The target is an MBL-fold (metallo-β-lactamase fold) metallo-hydrolase from Streptomyces, and the sequence shown may be one domain of it. The binder is an antibody Fv, a heavy-chain variable domain paired with a light-chain one. Everything said here about structure or binding was computed, and nothing was measured.

Target sequence: REVEDGDILDFGGGAVVIAVPGHTEGSIALHLPEPAVLFTGDAVANVGRTMLGVFNTDRARAIESLHRLAKLEVETAVFGHGDPIGRGATAALQAAAAATM

Starting binder, heavy chain then light chain: VH: QVQLVQSGAEVKKPGASVKVSCRASGYDFIRSTISWVRQAPGQGLEWMGWIFPLIGMTDYSQKLQGRVTMTTDTSTNTVYMELRTLQSDDTAVYYCARGAQLSRRPGDGGILPVWGQGTTVTVSS VL: DVVMTQSPLSLPVTLGQPASISCRSSQSLLHKKGNNYLNWFQQGPGQSPRRLIYKASNRDSGVPDRFSGSGSGTDFTLKISRVEAEDVGVYYCMQSFHSRLTFGGGTKVEIK

Co-folded model of the target and the binder:
């Protein structure tokens, strides 16, 4: 069964599924708006610095997905690769998005 | 009926690793997270982390970050929890429990309504 | 991480009498939509934990109505209106507001 943008993973505050195609066509992130937590999967990596994920099947779509994530309110980010960011993650995501321009 | 069936008891030496399995049935395996919770003898419950099988996404407790890895085998509806660099204070009963469920609209249930039977891991020299 | 503090640690009770267990959270568990993401579990001797209460006050299926949960924000209570012999065990609160779940230290209920 497919997962769609806007589906909810039922943690207490609700984790919103965000489609983030580019790494794969079906890539997703999870956003918990109240605690401002984002699970990026492989759309974004944090190895040394926050950056566009690698091994994308469609780089242009991956960049679009990163830019959408950079608009979210995020304190804590957890990545498929690399160390989590405990606070202030929005700034790191915005820097990563800016670097793709 | 929802069931979580765990692998059998393990005895390990300090410094080794353990990998505990949890086989799920009776629900849509990939659309719910599974959490692992452990309980040292005479102690309380300690959450270790969860995995979302659909995409292999995980989050781990701060205390165990770097020592624990959770994986899935979707062909057998099984979650694995591996804890590395074991010490005597890792002796515990390890439980898997069904967690958050994916849906098209906000859910109204709590989490961890169904638990496995537990797996005793003993770490001794 | 959210710290959950239970009191008392040990609660000897007389059969047929009420019992009350307190749980305090280091952060509010109250969602903007009014739900409190606080759960209560019961663990009998040698058994896996069993969920009793979710969203602070909702009894899980099959849980007797002598169990009730209340509270909001940071302060929560589990009450047993008339303690029965099968209620012996350890009770845990757990927050599920955040994706990183945390349990209270437990309250051991035993019959006097």
């Amino acid at each position: 069964r497919e997962v769609e943008d806007g589906d909810i993973l039922d943690f207490g505050g609700g984790a919103v599924v965000i489609a983030v195609p580019g790494h794969t066509e079906g890539s997703i992130a999870l956003h918990l708006p109240e605690p401002a937590v984002l699970f990026t999967g492989d759309a974004v990596a944090n190895v040394g610095r926050t950056m566009l994920g690698v091994f994308n099947t469609d780089r242009a779509r991956a960049i679009e997905s990163l830019h959408r994530l950079a608009k979210l309110e995020v304190e804590t980010a957890v990545f498929g690769h690399g160390d989590p960011i405990g606070r202030g993650a929005t700034a790191a995501l915005q820097a990563a998005a800016a670097a793709t321009m | 009926q929802v069931q979580l069936v765990q692998s059998g008891a393990e005895v390990k030496k300090p410094g080794a690793s353990v990998k505990v399995s949890c086989r799920a049935s009776g629900y849509d395996f990939i659309r719910s997270t599974i959490s692992w919770v452990r309980q040292a003898p005479g102690q309380g419950l300690e959450w270790m982390g969860w995995i979302f099988p659909l995409i292999g996404m995980t989050d781990y407790s701060q205390k165990l970050q770097g020592r624990v890895t959770m994986t899935t085998d979707t062909s057998t509806n099984t979650v694995y929890m591996e804890l590395r660099t074991l010490q005597s204070d890792d002796t515990a009963v390890y439980y898997c429990a069904r967690g958050a469920q994916l849906s098209r609209r906000p859910g109204d249930g709590g989490i961890l309504p169904v638990w496995g039977q537990g797996t005793t891991v003993t770490v001794s020299s | 991480d959210v710290v959950m503090t239970q009191s008392p640690l040990s609660l000897p009770v007389t059969l047929g009498q009420p019992a009350s267990i307190s749980c305090r959270s280091s952060q509010s568990l109250l969602h903007k939509k009014g739900n409190n993401y606080l759960n209560w579990f019961q663990q009998g001797p040698g058994q896996s934990p069993r969920r009793l209460i979710y969203k602070a006050s909702n009894r899980d299926s099959g849980v007797p109505d002598r169990f009730s949960g209340s509270g909001s924000g940071t302060d929560f209570t589990l009450k047993i209106s008339r303690v029965e012999a099968e209620d012996v065990g350890v009770y845990y609160c757990m927050q599920s507001f955040h994706s990183r779940l945390t349990f209270g230290g437990g309250t051991k209920v035993e019959i006097k």

Residues are numbered sequentially along each chain as shown, not by an antibody scheme. The target site is a greasy patch of strand residues, among them Leu9, Ile28, Leu30, Leu32, Val37 and Phe39. Around it lie acidic residues (Glu4, Asp7, Asp10, Glu34) and a glycine pair, Gly12 and Gly13. In the starting model, heavy-chain Trp50 covered target Phe11 and Phe39, while heavy-chain CDR3 ran beside the Ile8 to Asp10 strand edge and paired with it through backbone hydrogen bonds. The light chain covered the glycine loop and Glu34. Each variant below was compared with the working design, the best found up to that point.

The first variant joined heavy-chain L54F to light-chain F97Q. Leu54, in CDR-H2, rested on target Val3; Phe97, in CDR-L3, lay against target Glu34. For the L54F/F97Q variant, the predicted strength of binding persisted, and the working design stayed as it was. Phe54 kept Val3 and added Ile28, whereas Gln97 only grazed Gly12 and Glu34. A gain on one side may have offset a loss on the other, though the pair cannot show this.

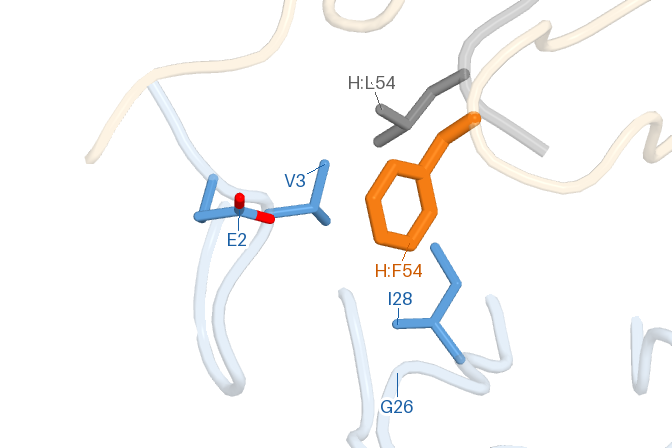
Heavy-chain L54F near target residues Glu2, Val3, Gly26 and Ile28, with the old side chain gray, the new one orange and the target blue. Here and below, any dashes link polar atoms that lie close in one sampled model; some don't hold up in repeat predictions, and the text doesn't count them.

Next came heavy-chain L102F. Leu102, in CDR-H3, was buried against target Val3, Asp7 and Leu9. The predicted binding call for L102F against the target was a heavy loss, so Leu102 was kept. The model gave no dependable placement for Phe102, so its contacts cannot be described. Phenylalanine is larger than leucine, and the likeliest inference is that this snug spot had no room for it.

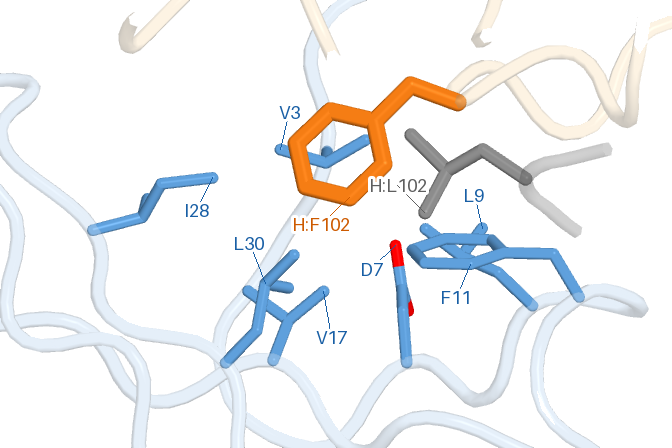
Heavy-chain L102F near target residues Val3, Asp7, Leu9, Phe11, Val17, Ile28 and Leu30.

The third variant carried heavy-chain R31A and S103F. Arg31, in CDR-H1, sat close to target Arg1, an uncomfortable pairing of like charges. Ser103, in CDR-H3, paired backbone to backbone with target Ile8. Tagged R31A/S103F, the binder was now expected to bind the target far less readily, and both mutations were dropped. Neither new residue had a trustworthy modelled position, and the two changes were never separated, so the blame cannot be assigned.

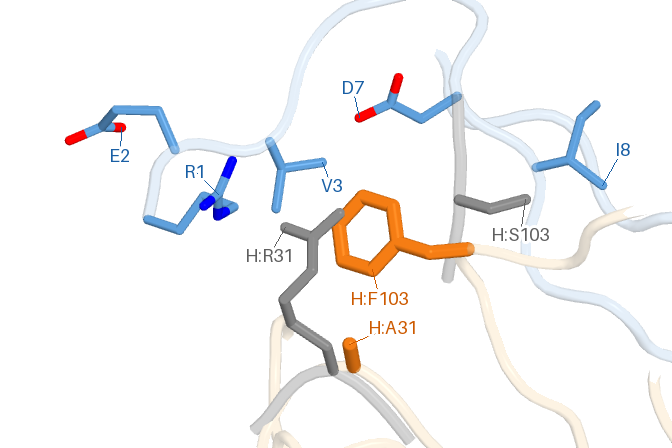
Heavy-chain S103F and R31A laid onto the earlier design's pose, near target residues Arg1, Glu2, Val3, Asp7 and Ile8.

Heavy-chain R31S was then combined with light-chain F97L. As before, Arg31 stood near target Arg1 and Phe97 lay on target Glu34. For the R31S/F97L variant, the predicted strength of binding shrank, and the working design was retained. Ser31 made only faint contact with Arg1 and Leu9, and Leu97 merely brushed Gly12. Both side chains were smaller than those they replaced, which may have thinned the interface, but the share owed to each is unknown.

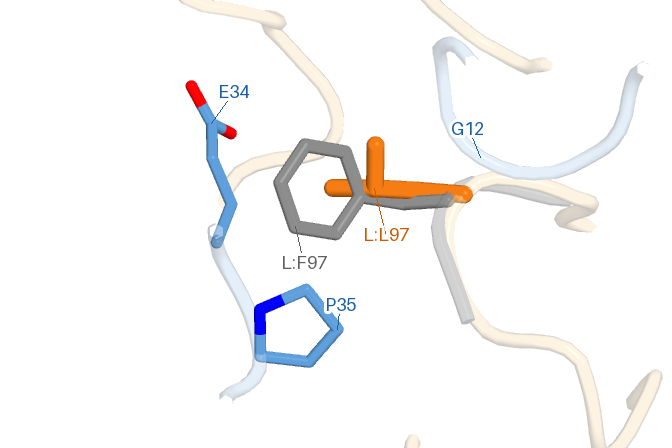
Light-chain F97L near target residues Gly12, Glu34 and Pro35.

The next mutation was heavy-chain T58H. Thr58, in CDR-H2, lay at the margin of the interface, with slight contact to target Phe39 and Val78. The predicted binding call for T58H against the target was no change, and Thr58 stayed. His58 still skimmed Val78, and elsewhere light-chain Tyr37 lost its hydrogen bond to the backbone of Gly12. A residue that touches so little probably has little influence.

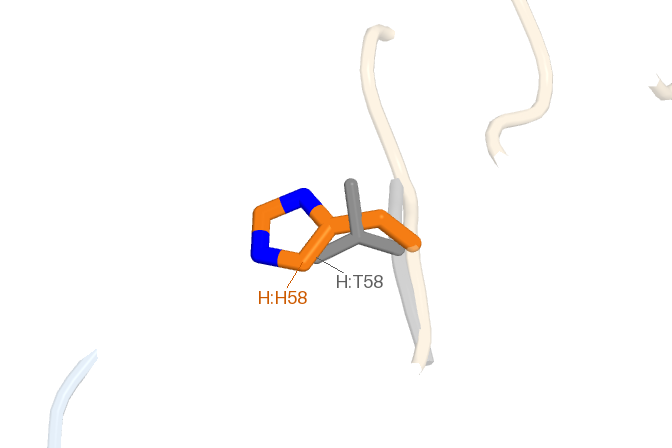
Heavy-chain T58H, with no target residue close enough to be drawn.

Two CDR-H3 mutations followed together, heavy-chain P106D and G109H. Pro106 lightly touched target Ile8, and Gly109 lightly touched target Asp10. Tagged P106D/G109H, the binder was predicted to bind the target as before, and neither mutation was carried forward. Asp106 kept its light touch on Ile8, His109 had no steady partner, and the Tyr37 hydrogen bond to Gly12 was again absent. Both positions seem to have been peripheral in this model.

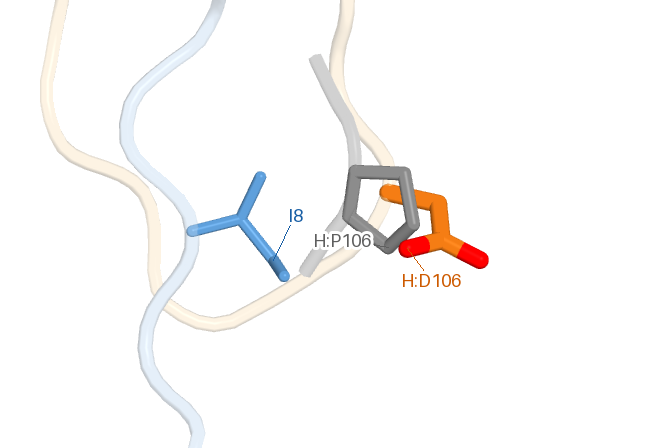
Heavy-chain P106D near target residue Ile8.

Heavy-chain Q101N altered the middle of CDR-H3, where Gln101 paired backbone to backbone with target Asp10. For the Q101N variant, the predicted strength of binding persisted, and Gln101 remained in place. Asn101 made the same backbone pairing, although light-chain Tyr37 lost its contacts with Gly12. Since the main chain makes this bond, trading one polar amide side chain for a shorter one plausibly mattered little.

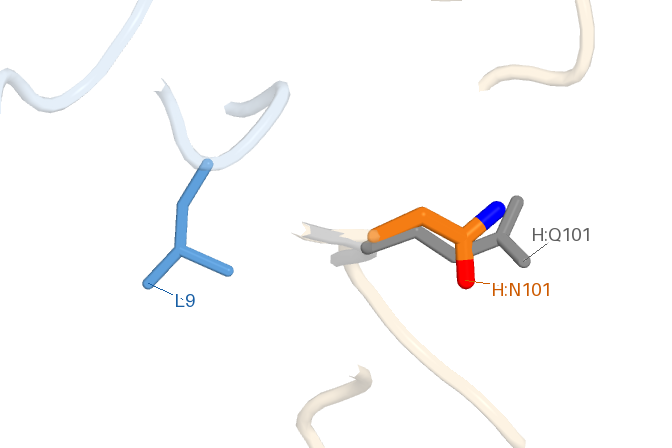
Heavy-chain Q101N near target residue Leu9.

The next variant put valine at two heavy-chain positions, T33V and A100V. Thr33, in CDR-H1, rested on target Leu9; Ala100, in CDR-H3, nestled against target Leu9, Asp10 and Phe11. The predicted binding call for T33V/A100V against the target was a heavy loss, and both original residues were kept. No reliable pose was available for either valine. Valine is bulkier than alanine, so crowding at position 100 is one possible cause, but the pair was not tested apart.

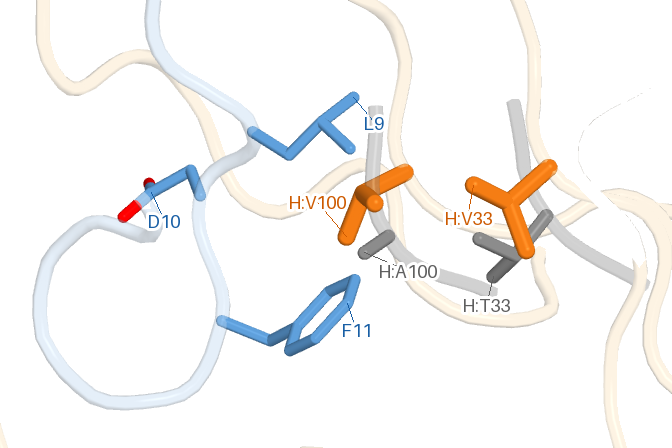
Heavy-chain A100V and T33V near target residues Leu9, Asp10 and Phe11.

Heavy-chain R31H returned to the position facing target Arg1, where the working design still placed Arg31 and its like charge. Tagged R31H, the binder was predicted to bind the target as before, and Arg31 was kept. His31 lay against Arg1 and its side chain formed a hydrogen bond to that residue's backbone. The contact looked better on paper, yet no predicted gain came with it, and the contacts do not explain why.

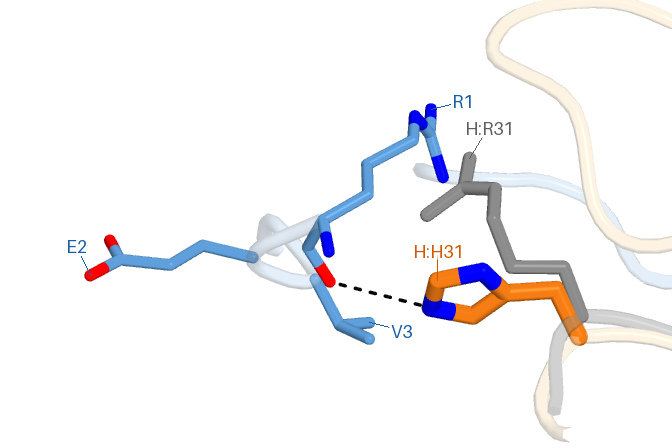
Heavy-chain R31H near target residues Arg1, Glu2 and Val3.

Light-chain F97I replaced the aromatic ring over target Glu34 with a smaller, branched side chain. For the F97I variant, the predicted strength of binding persisted, and Phe97 was kept. Ile97 only skimmed Gly12 and Gly13, and Tyr37 lost its hydrogen bond to Gly12, while heavy-chain Ile30 settled onto Arg1. The contact with Glu34 therefore seems dispensable in the model, perhaps because a greasy ring gains little from a charged neighbor.

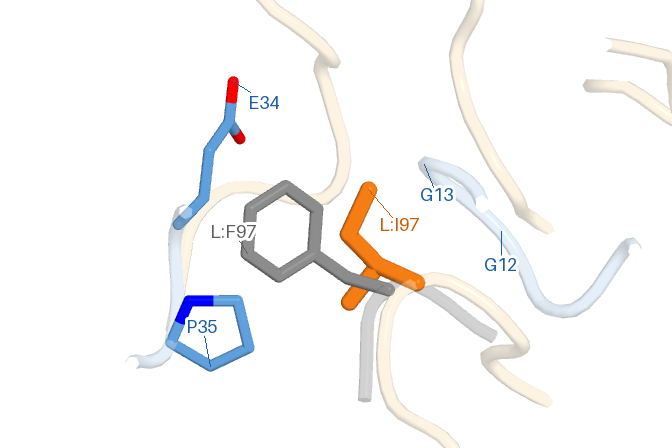
Light-chain F97I near target residues Gly12, Gly13, Glu34 and Pro35.

Heavy-chain W50I changed a central CDR-H2 residue, the tryptophan lying across target Phe11 and Phe39. The predicted binding call for W50I against the target was a heavy loss, and Trp50 stayed. The model could not place Ile50 with confidence. Isoleucine is greasy but much smaller and not aromatic, so it probably could not cover both phenylalanines.

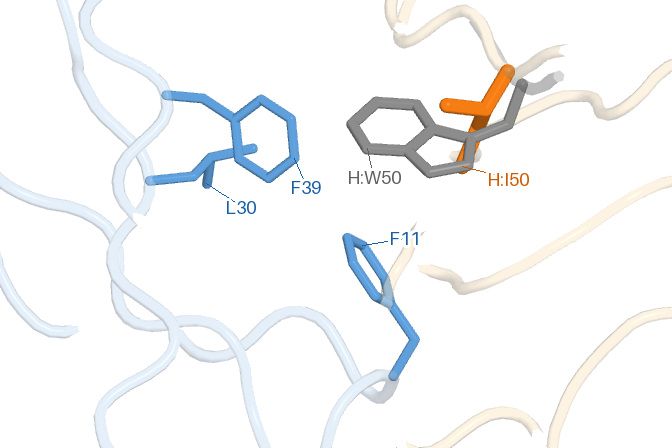
Heavy-chain W50I near target residues Phe11, Leu30 and Phe39.

Light-chain S99P fell in CDR-L3, where Ser99 touched target Phe11 and Phe39. Tagged S99P, the binder was now predicted to bind the target more readily, and the mutation was carried forward into a new working design. Pro99 kept both phenylalanines and reached Leu32 and Val37 as well. Nearby, Phe97 gained Pro35 and His98 gained Val37, though the Tyr37 hydrogen bond to Gly12 was lost. A nonpolar side chain suits this greasy patch better than a polar serine, which is the likely reason.

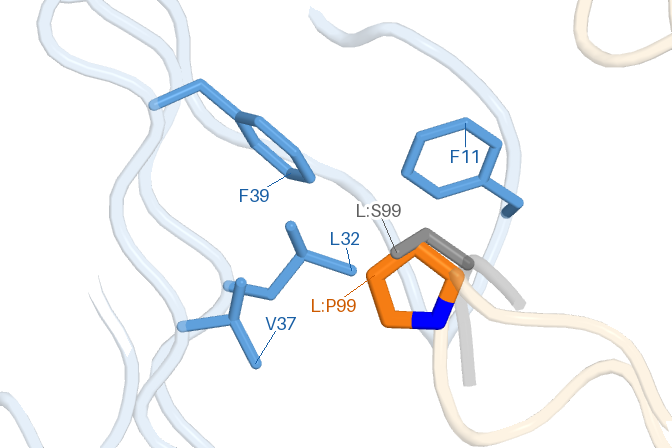
Light-chain S99P near target residues Phe11, Leu32, Val37 and Phe39.

The same position was then changed again, by light-chain P99A. Pro99 now covered Phe11, Leu32, Val37 and Phe39. The predicted strength of binding for the P99A variant shrank sharply, and Pro99 was kept. Ala99 had only weak contact with Phe11, Leu32 and Phe39, and the neighboring contacts of Phe97 with Pro35 and His98 with Val37 disappeared. Alanine is nonpolar too, so the shortfall was probably one of size.

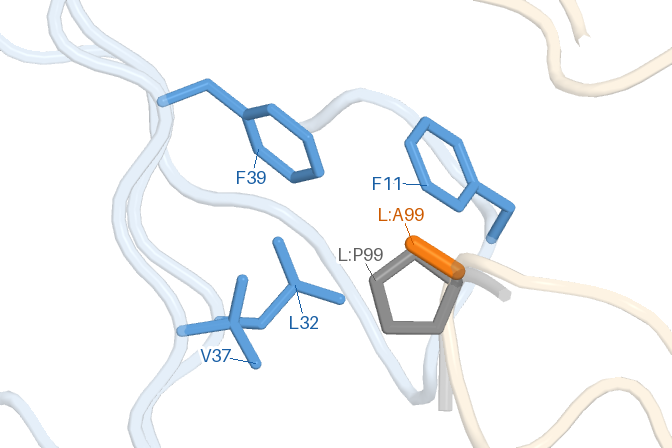
Light-chain P99A near target residues Phe11, Leu32, Val37 and Phe39.

Heavy-chain D59M replaced a charged CDR-H2 residue that, in the working design, rested against target Phe39 and Val78. The predicted binding call for D59M against the target was a loss, and Asp59 was retained. Met59 held Phe39 but not Val78, and contacts from heavy-chain Gln65 to Pro84 and light-chain His98 to Val37 also went. Greasy character alone evidently did not secure this spot in the model.

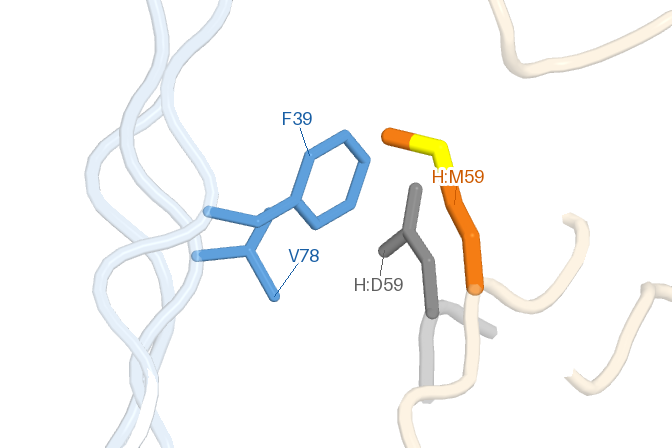
Heavy-chain D59M near target residues Phe39 and Val78.

Heavy-chain G107N and D108G were made together in CDR-H3, where Gly107 and Asp108 each had slight contact with target Asp10. Tagged G107N/D108G, the binder was predicted to bind the target as before, and the working design did not change. Both new residues formed backbone hydrogen bonds to Asp10, and Pro106 moved against it. Why these extra contacts brought no predicted benefit is not clear from the model.

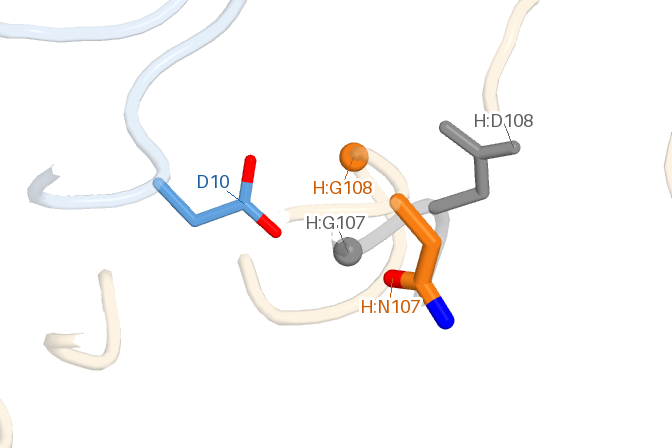
Heavy-chain G107N and D108G near target residue Asp10.

Heavy-chain S103K and I111L were also paired in CDR-H3. Ser103 made the backbone pairing with target Ile8, and Ile111 rested on target Phe11. For the S103K/I111L variant, the predicted strength of binding grew, and both mutations were carried forward. Lys103 kept the Ile8 pairing and Leu111 kept Phe11. The backbones of Asp108 and Gly109 gained hydrogen bonds to Asp10, despite the like charges of Asp108 and Asp10. A positive lysine may suit this acidic neighborhood, but neither mutation was tested alone.

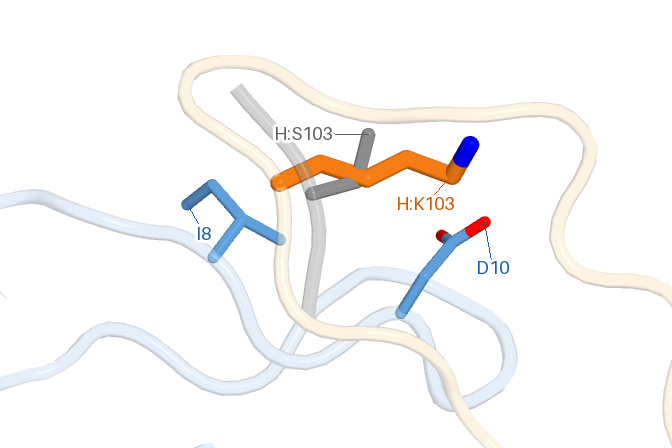
Heavy-chain S103K near target residues Ile8 and Asp10.

That variant was the overall best. It differs from the starting binder by light-chain S99P and heavy-chain S103K and I111L, and it was predicted to bind far better than the start.

Best design, heavy chain then light chain: VH: QVQLVQSGAEVKKPGASVKVSCRASGYDFIRSTISWVRQAPGQGLEWMGWIFPLIGMTDYSQKLQGRVTMTTDTSTNTVYMELRTLQSDDTAVYYCARGAQLKRRPGDGGLLPVWGQGTTVTVSS VL: DVVMTQSPLSLPVTLGQPASISCRSSQSLLHKKGNNYLNWFQQGPGQSPRRLIYKASNRDSGVPDRFSGSGSGTDFTLKISRVEAEDVGVYYCMQSFHPRLTFGGGTKVEIK

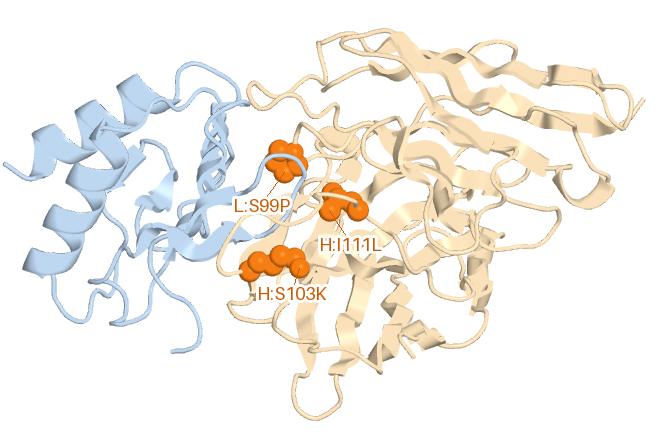
The whole final complex, with the target pale blue, the binder pale orange, and the side chains that differ from the start as orange spheres.

The predictions favor a binder that covers the target's greasy patch with well-sized nonpolar side chains. Heavy-chain position 50 wants a broad aromatic over Phe11 and Phe39, since isoleucine failed there in the model. Light-chain position 99 wants proline: serine was predicted to be weaker and alanine much weaker. Heavy-chain position 102 wants leucine rather than the larger phenylalanine. Small residues at heavy-chain positions 33 and 100 are best left alone, although the valines there were judged only as a pair.

Along the strand edge, the CDR-H3 backbone should keep its pairing with Ile8 and Asp10. Position 101 tolerated asparagine, while lysine at 103 is promising but unproven apart from I111L. Heavy-chain position 59 favored aspartate over methionine. Position 31 accepted histidine as well as arginine, and its smaller replacements appeared only in weaker pairs. Light-chain position 97 looked permissive, with isoleucine alone changing little. What to avoid is excess bulk in the tight spots, lost coverage of the phenylalanines, and the assumption that every added contact brings a predicted gain.